Scientist: The target is bifunctional riboflavin kinase/FMN adenylyltransferase from Alistipes: MLIHRNFDSLPPIRRPAATIGSYDGVHAGHRAILGRIADIARERGGESVVVTFDPHPRSVVGSAPVMLLNTLPEKLALLAGTGIDHAVVVDFTPEFSRLSMEEFVERDLVGRLHVDTLLVGYNHHLGRDKRGDFDSLSELGRRSGFDVRMMPRQDVDAHKVSSTVIRGLVAGGNLRDAARCLGAPYFLSGRLAADGTVLGVESGKLLPPAGEYAVRVGRDFSDEGADARLTIGPGRALRLHGGEECLVPGNAVVTFL

The starting binder is a nanobody, numbered sequentially along its chain: EVQLVESGGGVVQPGGSLRLSCAASGFTLGDYYMSWVRQAPGKGPEWVSWINIDGDITFYADSVKGRFTISRDNSKNTLYLQMNSLRPEDTALYYCATDSGDWPWFDSSSQGTLVTVSS

A model of the two together, with the target as the first chain:
């Protein structure tokens, strides 16, 4: 997967099949959309593109900070595992938040990405003015020369979960139900120090409540790792306890069991 | 003007019940997934419940499961929260919010209605 920052310096992308969203958590509903856009790209002899945002849009336009299921590096690692060809990370500024859907589509998706196909959810609202429904996008696509497709409602409902629900489950310590909604165990990334302290976890990363947790500790996402216990203490203090194999200093991916 | 206005808050004794309503104006509630959120004094926001467009898929925080019921009437443009077996720890400001999924910068929320559970 190639990673691009904004639309300014994109290489030529063959028949881009695109989908847009925050994708915080890369949960089962997200994977259904990402799998569908990858299939559309293959069908049309093109490349798949996920357009996502940094910082999270609610951190810019919301009244309160949002805690993230994934940091940007974590999200990009999960997206790379889905078979998507390109990720475009858009700087979500207050100025960007004021674009209409038509302005965003015409300027960036048409003018810079040269989008061939746009995939949306069956109940998708794009842009500040709420003119981003399927009929409005289809008209814009017809006028601008790209195809708009919608996820079938039955496919979305079978996999539809909300990052809001998952954040609530993690914040409440219900990591089992969070994992069911995510379709994968919850995890965090950091650096393991020699004394078992986990460092470098972003302040915006959502943690479950203070307590002790059964975990696996690997050096990256492909590492099965070793069983350990994680203590989450006051002030978001993170400490691993386990066998000698799990306490090797360096990059750490801590997966909740 | 896009608004969500809640009602039904108040003071209730432990073990009592309240029904909160959240009415939408200026937009179609039936186009949105919806959540209830609460904020207790001196605490951060706590997600309470979530409902899909048709009302056939719901989720609850463990702290309220079995006691609270989220529902909606799209023909009345209104979201509901039935709260039974109320406890002092349910005391909070309760508000509703839209959940646009991957487009959260366009979500709307109500200002909140106070629920106080005390003898």
């Amino acid at each position: 997967m190639l990673i691009h920052r904004n639309f300014d310096s994109l290489p030529p992308i063959r028949r881009p099949a695109a989908t847009i969203g925050s994708y915080d958590g890369v949960h089962a509903g997200h994977r259904a959309i990402l799998g569908r856009i990858a299939d559309i790209a293959r069908e049309r002899g093109g490349e798949s593109v996920v357009v996502t945002f940094d910082p999270h849009p609610r951190s810019v336009v919301g009244s309160a900070p949002v805690m993230l299921l994934n940091t940007l590096p974590e999200k990009l690692a999960l997206l790379a595992g889905t078979g998507i060809d390109h990720a475009v990370v858009v700087d979500f500024t207050p100025e960007f938040s004021r674009l209409s859907m038509e302005e965003f589509v015409e300027r960036d998706l048409v003018g810079r990405l040269h989008v061939d196909t746009l995939l949306v959810g069956y109940n998708h609202h794009l842009g500040r003015d709420k003119r981003g429904d399927f009929d409005s996008l289809s008209e814009l696509g017809r006028r601008s020369g790209f195809d708009v497709r919608m996820m079938p409602r039955q496919d979305v409902d079978a996999h539809k979960v909300s990052s809001t629900v998952i954040r609530g489950l993690v914040a409440g310590g219900n990591l089992r139900d969070a994992a069911r909604c995510l379709g994968a165990p919850y995890f965090l990334s950091g650096r393991l120090a020699a004394d078992g302290t986990v460092l470098g976890v972003e302040s915006g990363k959502l943690l479950p409540p203070a307590g002790e947790y059964a975990v696996r500790v690997g050096r990256d996402f492909s590492d099965e790792g070793a069983d350990a216990r994680l203590t989450i203490g006051p002030g978001r203090a993170l400490r691993l306890h386990g066998g000698e194999e799990c306490l090797v200093p360096g990059n750490a991916v801590v997966t909740f069991l | 003007e896009v608004q969500l206005v809640e009602s039904g808050g108040g003071v209730v004794q432990p073990g009592g019940s309240l029904r909160l309503s959240c009415a939408a104006s200026g937009f179609t509630l039936g186009d949105y997934y919806m959540s209830w959120v609460r904020q207790a004094p001196g605490k951060g926001p706590e997600w309470v419940s979530w409902i899909n467009i048709d009302g056939d898929i719901t989720f609850y925080a463990d702290s309220v499961k079995g006691r609270f019921t989220i529902s909606r009437d799209n023909s009345k443009n209104t979201l509901y929260l039935q709260m039974n077996s109320l406890r002092p720890e349910d005391t909070a400001l309760y508000y509703c919010a839209t959940d646009s999924g991957d487009w959260p910068w366009f979500d709307s929320s109500s200002q909140g209605t106070l629920v106080t559970v005390s003898s």

Colleague: All structures and binding effects here come from computation, not measurement.

Scientist: In the first trial, does I53D make the nanobody bind more tightly or more loosely?

Colleague: More tightly, by prediction, so it becomes the running best. The binder's I53 rests against target N123, whereas aspartate forms a salt bridge with target R153. Binder D54 already pairs with that arginine, and its positive charge apparently accommodates a second acid.

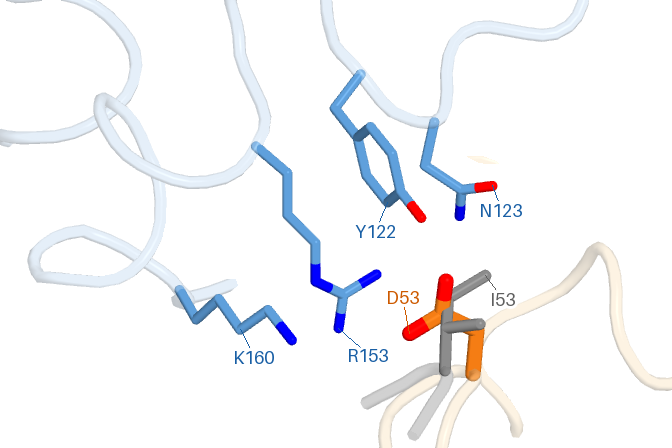
I53D near target Y122, N123, R153 and K160, with the old side chain gray, the new one orange and target residues blue. The close-ups each come from a single predicted structure, whose polar contacts are dashed; the description keeps to bonds found in a majority of the models.

Scientist: If S100I were built, would it beat the running best?

Colleague: Probably not; it is predicted to fall far short. The serine grazes target N123 and H125, and isoleucine only N123. Binder W105 also loses target F53, and binder D53 ends up near the like-charged target D157. A bulky, branched residue may distort this binder loop.

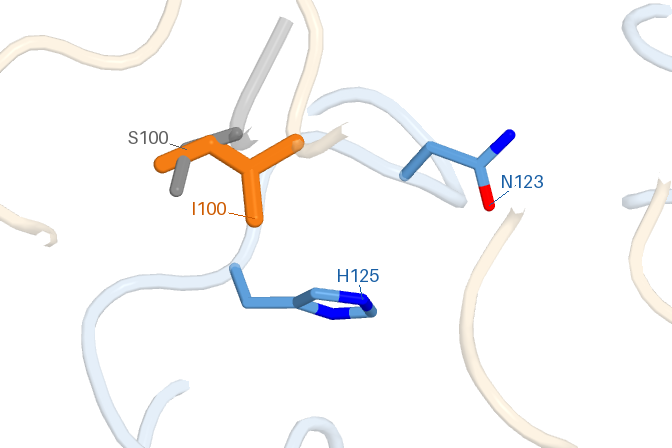
S100I beside target N123 and H125.

Scientist: Would I57L+P104S bind better or worse than the running best?

Colleague: Worse, in the predictions. Either residue at binder position 57 lies against target K160. The proline sits on target P57 and R58, while serine instead makes a backbone hydrogen bond with target H125, and binder W103 loses its own bond to that residue. Losing proline's rigidity could be the cost, but this trial doesn't separate the changes.

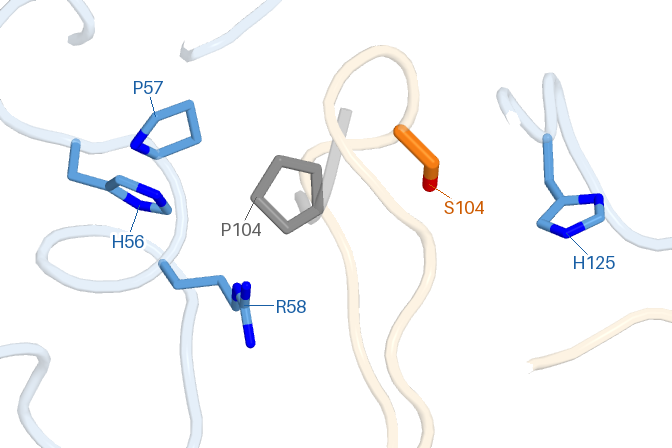
P104S with target H56, P57, R58 and H125.

Scientist: Would W105F hurt how the binder sticks?

Colleague: No, little effect is predicted, and W105 stays. Tryptophan touches target F53, P57, V61 and F92; phenylalanine keeps P57 and F92, while binder V2 picks up target R128. A smaller aromatic ring seems sufficient for this hydrophobic patch.

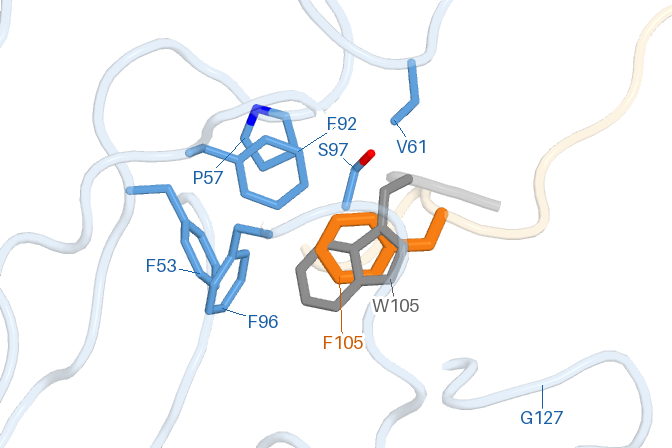
W105F among target F53, P57, V61 and F92.

Scientist: Is G30D anything to worry about?

Colleague: No, it leaves predicted binding about the same, and the running best is unchanged. Neither glycine nor aspartate makes lasting contact with the target, which may explain the tolerance. Elsewhere, binder F27 meets target R128, and binder W50 loses its hydrogen bond to target S162.

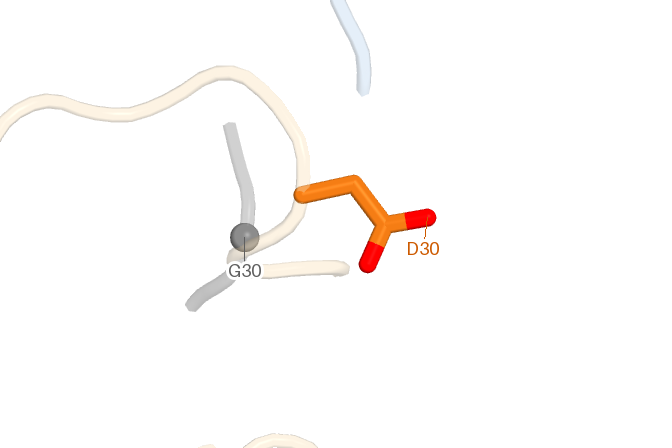
G30D, with no target residue close enough to draw.

Scientist: Is D53T an improvement or a regression?

Colleague: A predicted regression. The salt bridge to target R153 gives way to a glancing contact. Threonine is polar but uncharged, which suggests that polarity alone cannot replace the acid.

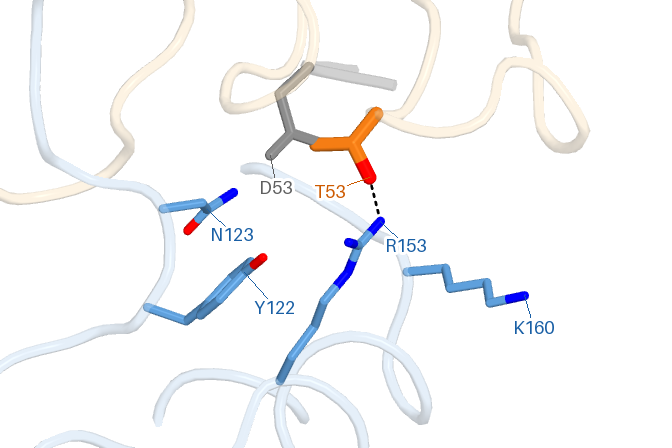
D53T near target Y122, N123, R153 and K160.

Scientist: Does Y33R+D99N bind more tightly or more loosely than the running best?

Colleague: Far more loosely, by prediction. Binder Y33 leans on target N123, and binder D99 hydrogen-bonds to target S162 and T164. The variant cannot be placed reliably on the target, so there are no new contacts to interpret. Both changes make the binder more positive, perhaps unfavorably near the target's basic residues, but neither can be singled out.

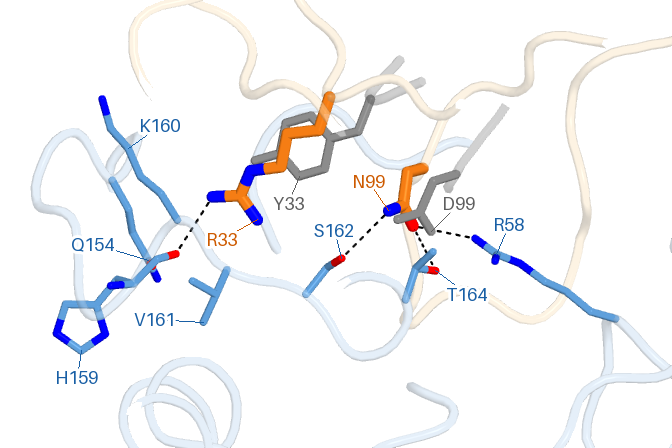
Y33R+D99N with target R58, K160, S162 and T164.

Scientist: Suppose D102Y were made. Would it outdo the running best?

Colleague: Probably not; expected binding drops sharply. The aspartate nestles against target G21 and H30, hydrogen-bonding to S22, H30 and the backbone of Y23. With tyrosine, no dependable binding arrangement emerges. This polar site plausibly suits a small carboxylate and lacks room for a ring.

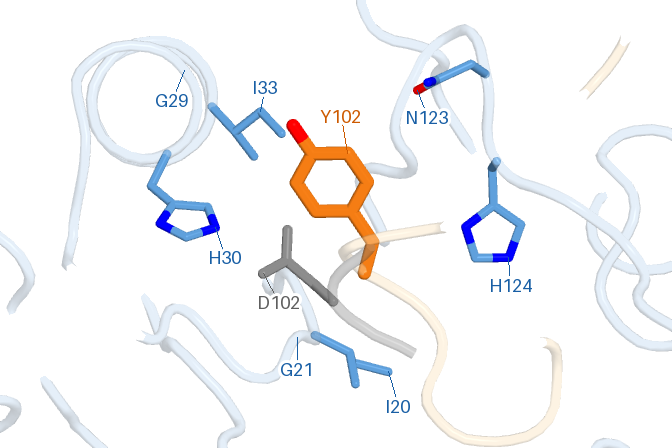
D102Y among target I20, G21, H30 and H124.

Scientist: Would D53Q+F106W bind better or worse?

Colleague: Much worse, according to the predictions. Glutamine gives up the salt bridge to target R153 and only brushes Y122. Binder F106 touches target G127, while tryptophan spreads across L126, G127 and R128, with hydrogen bonds to S97 and K130. Meanwhile, binder D31, Y33 and D62 lose contacts with target H125, N123 and N174, respectively. The lost charge probably contributes, though tryptophan's share is unknown.

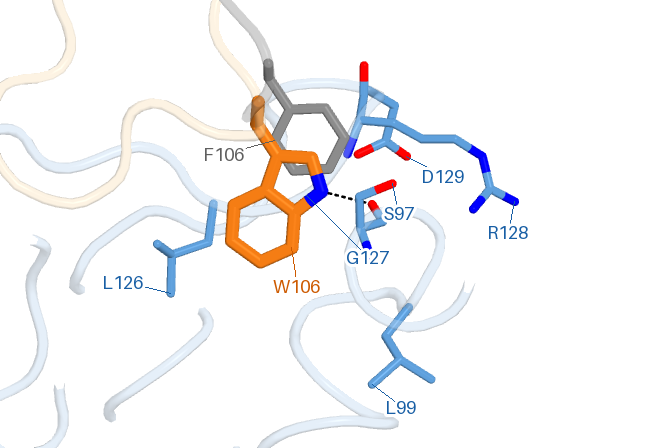
F106W beside target S97, L126, G127 and R128.

Scientist: Would D53M hurt binding?

Colleague: Yes, it's predicted to hurt. Methionine lies against target Y122 and R153 but cannot form the salt bridge, and the same contacts from binder D31, Y33 and D62 disappear. Aspartate outperforms isoleucine, threonine and methionine here, pointing to charge as the useful feature.

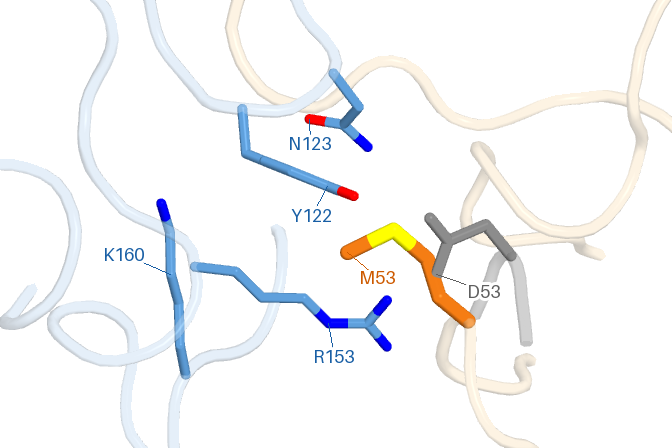
D53M near target Y122, N123, R153 and K160.

Scientist: Is W50Q any cause for concern?

Colleague: Yes, binding is predicted to worsen greatly. The tryptophan covers target S162 and V165 and hydrogen-bonds to S162; the glutamine variant has no trustworthy placement. Glutamine can also form hydrogen bonds, so the missing ingredient is likely the broad ring.

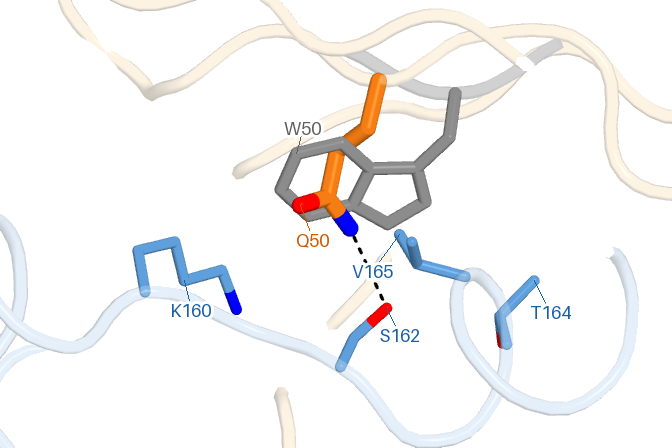
W50Q with target K160, S162, T164 and V165.

Scientist: Is F59W a step forward or back from the running best?

Colleague: A step forward in predicted binding, so it joins I53D in the running best. Phenylalanine contacts only target V165, while tryptophan also reaches L169, D177 and C181. The larger ring seems to cover more of this partly hydrophobic surface.

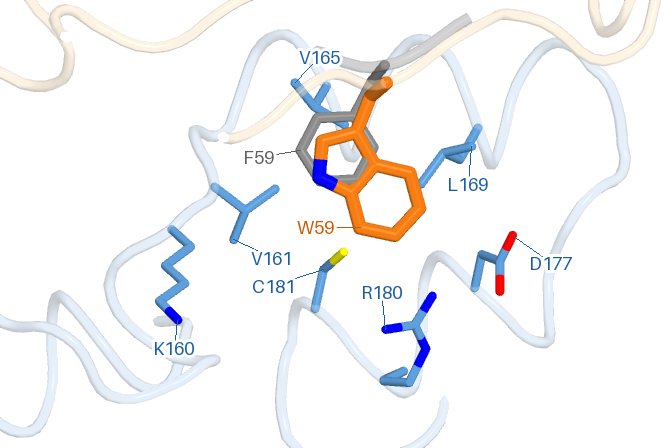
F59W beside target V165, L169, D177 and C181.

Scientist: Does W59F+P104D tighten or loosen binding?

Colleague: It is predicted to loosen it greatly. Binder position 59 retreats to target V165 alone, undoing the previous gain. At binder position 104, proline's contact with target P57 gives way to aspartate's hydrogen bonds with S22 and R58. Binder D102 loses a bond to target S22, and binder D99 one to target T164, so the new acid may also disturb an existing network.

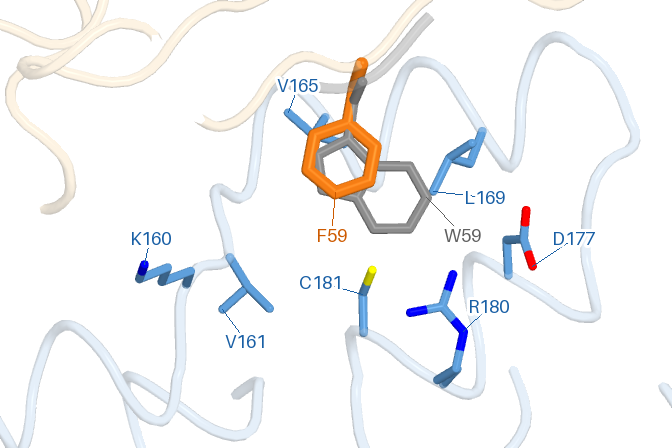
W59F beside target V165, L169, D177 and C181.

Scientist: If G30D+S35Y were built, would it beat the running best?

Colleague: Most likely, yes; predicted binding improves, and both changes carry forward. Binder position 30 still has no stable contact, but tyrosine at 35 presses on target T164, which serine only skims. Binder Q39 and P45 gain target P65, although some other contacts go, including binder W59's with target C181. Since G30D alone is neutral in the earlier design, tyrosine filling a gap is the likelier explanation.

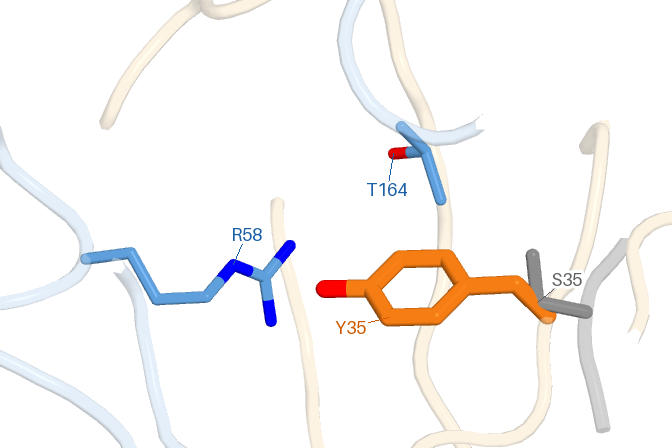
S35Y with target R58 and T164.

Scientist: Would W103N+D107E bind better or worse than that?

Colleague: Neither; predicted binding is about the same, so the pair isn't kept. The tryptophan contacts target I20, M101, V120, H124 and L126, whereas asparagine rests only on H125. Glutamate preserves aspartate's salt bridge to target R58 and adds contact with V61. The contacts don't explain why losing so much packing costs so little; the changes might offset each other.

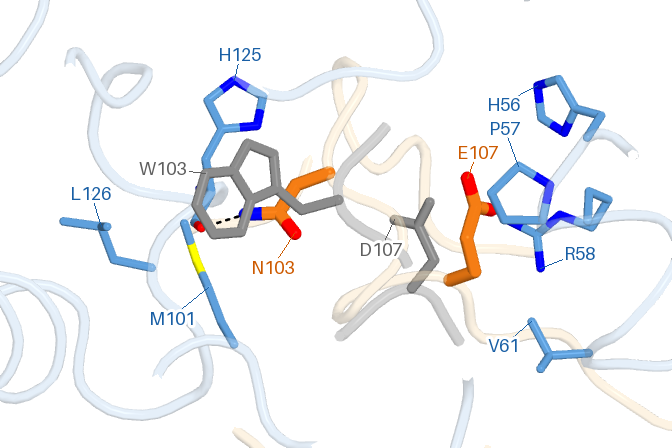
W103N+D107E among target R58, V61, M101, H125 and L126.

Scientist: Which design is best overall?

Colleague: The one carrying G30D+S35Y+I53D+F59W. Its interface is modelled with confidence, and it is predicted to bind far better than the start: EVQLVESGGGVVQPGGSLRLSCAASGFTLDDYYMYWVRQAPGKGPEWVSWINDDGDITWYADSVKGRFTISRDNSKNTLYLQMNSLRPEDTALYYCATDSGDWPWFDSSSQGTLVTVSS

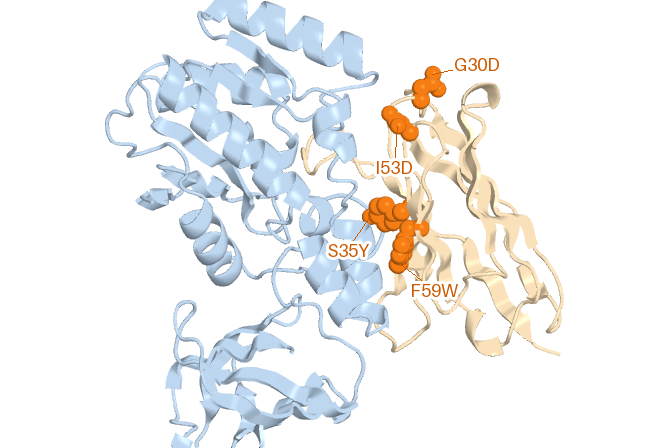
The whole final complex, with the target pale blue, the binder pale orange and the side chains of G30D+S35Y+I53D+F59W as orange spheres.

Scientist: What does this target want from a binder?

Colleague: The predictions favor an acid at binder position 53, which pairs with target R153 and, in the final design, K130. They also favor large aromatics against the target helix bearing T164, V165 and L169: binder W50, W59 and probably Y35.

In the binder's long loop, they favor a small serine at 100 and aspartate at 102, near target G21. Binder Y33, D99 and P104 look worth keeping, though that evidence comes from paired changes. There is more freedom at binder position 30, at 105 with either ring tried, and possibly at 103 alongside E107.

The predictions disfavor uncharged replacements at binder position 53, bulk at 100 or 102, and removing the ring at 50. New local contacts are no guarantee of better predicted binding when a salt bridge or neighboring contacts are lost with them.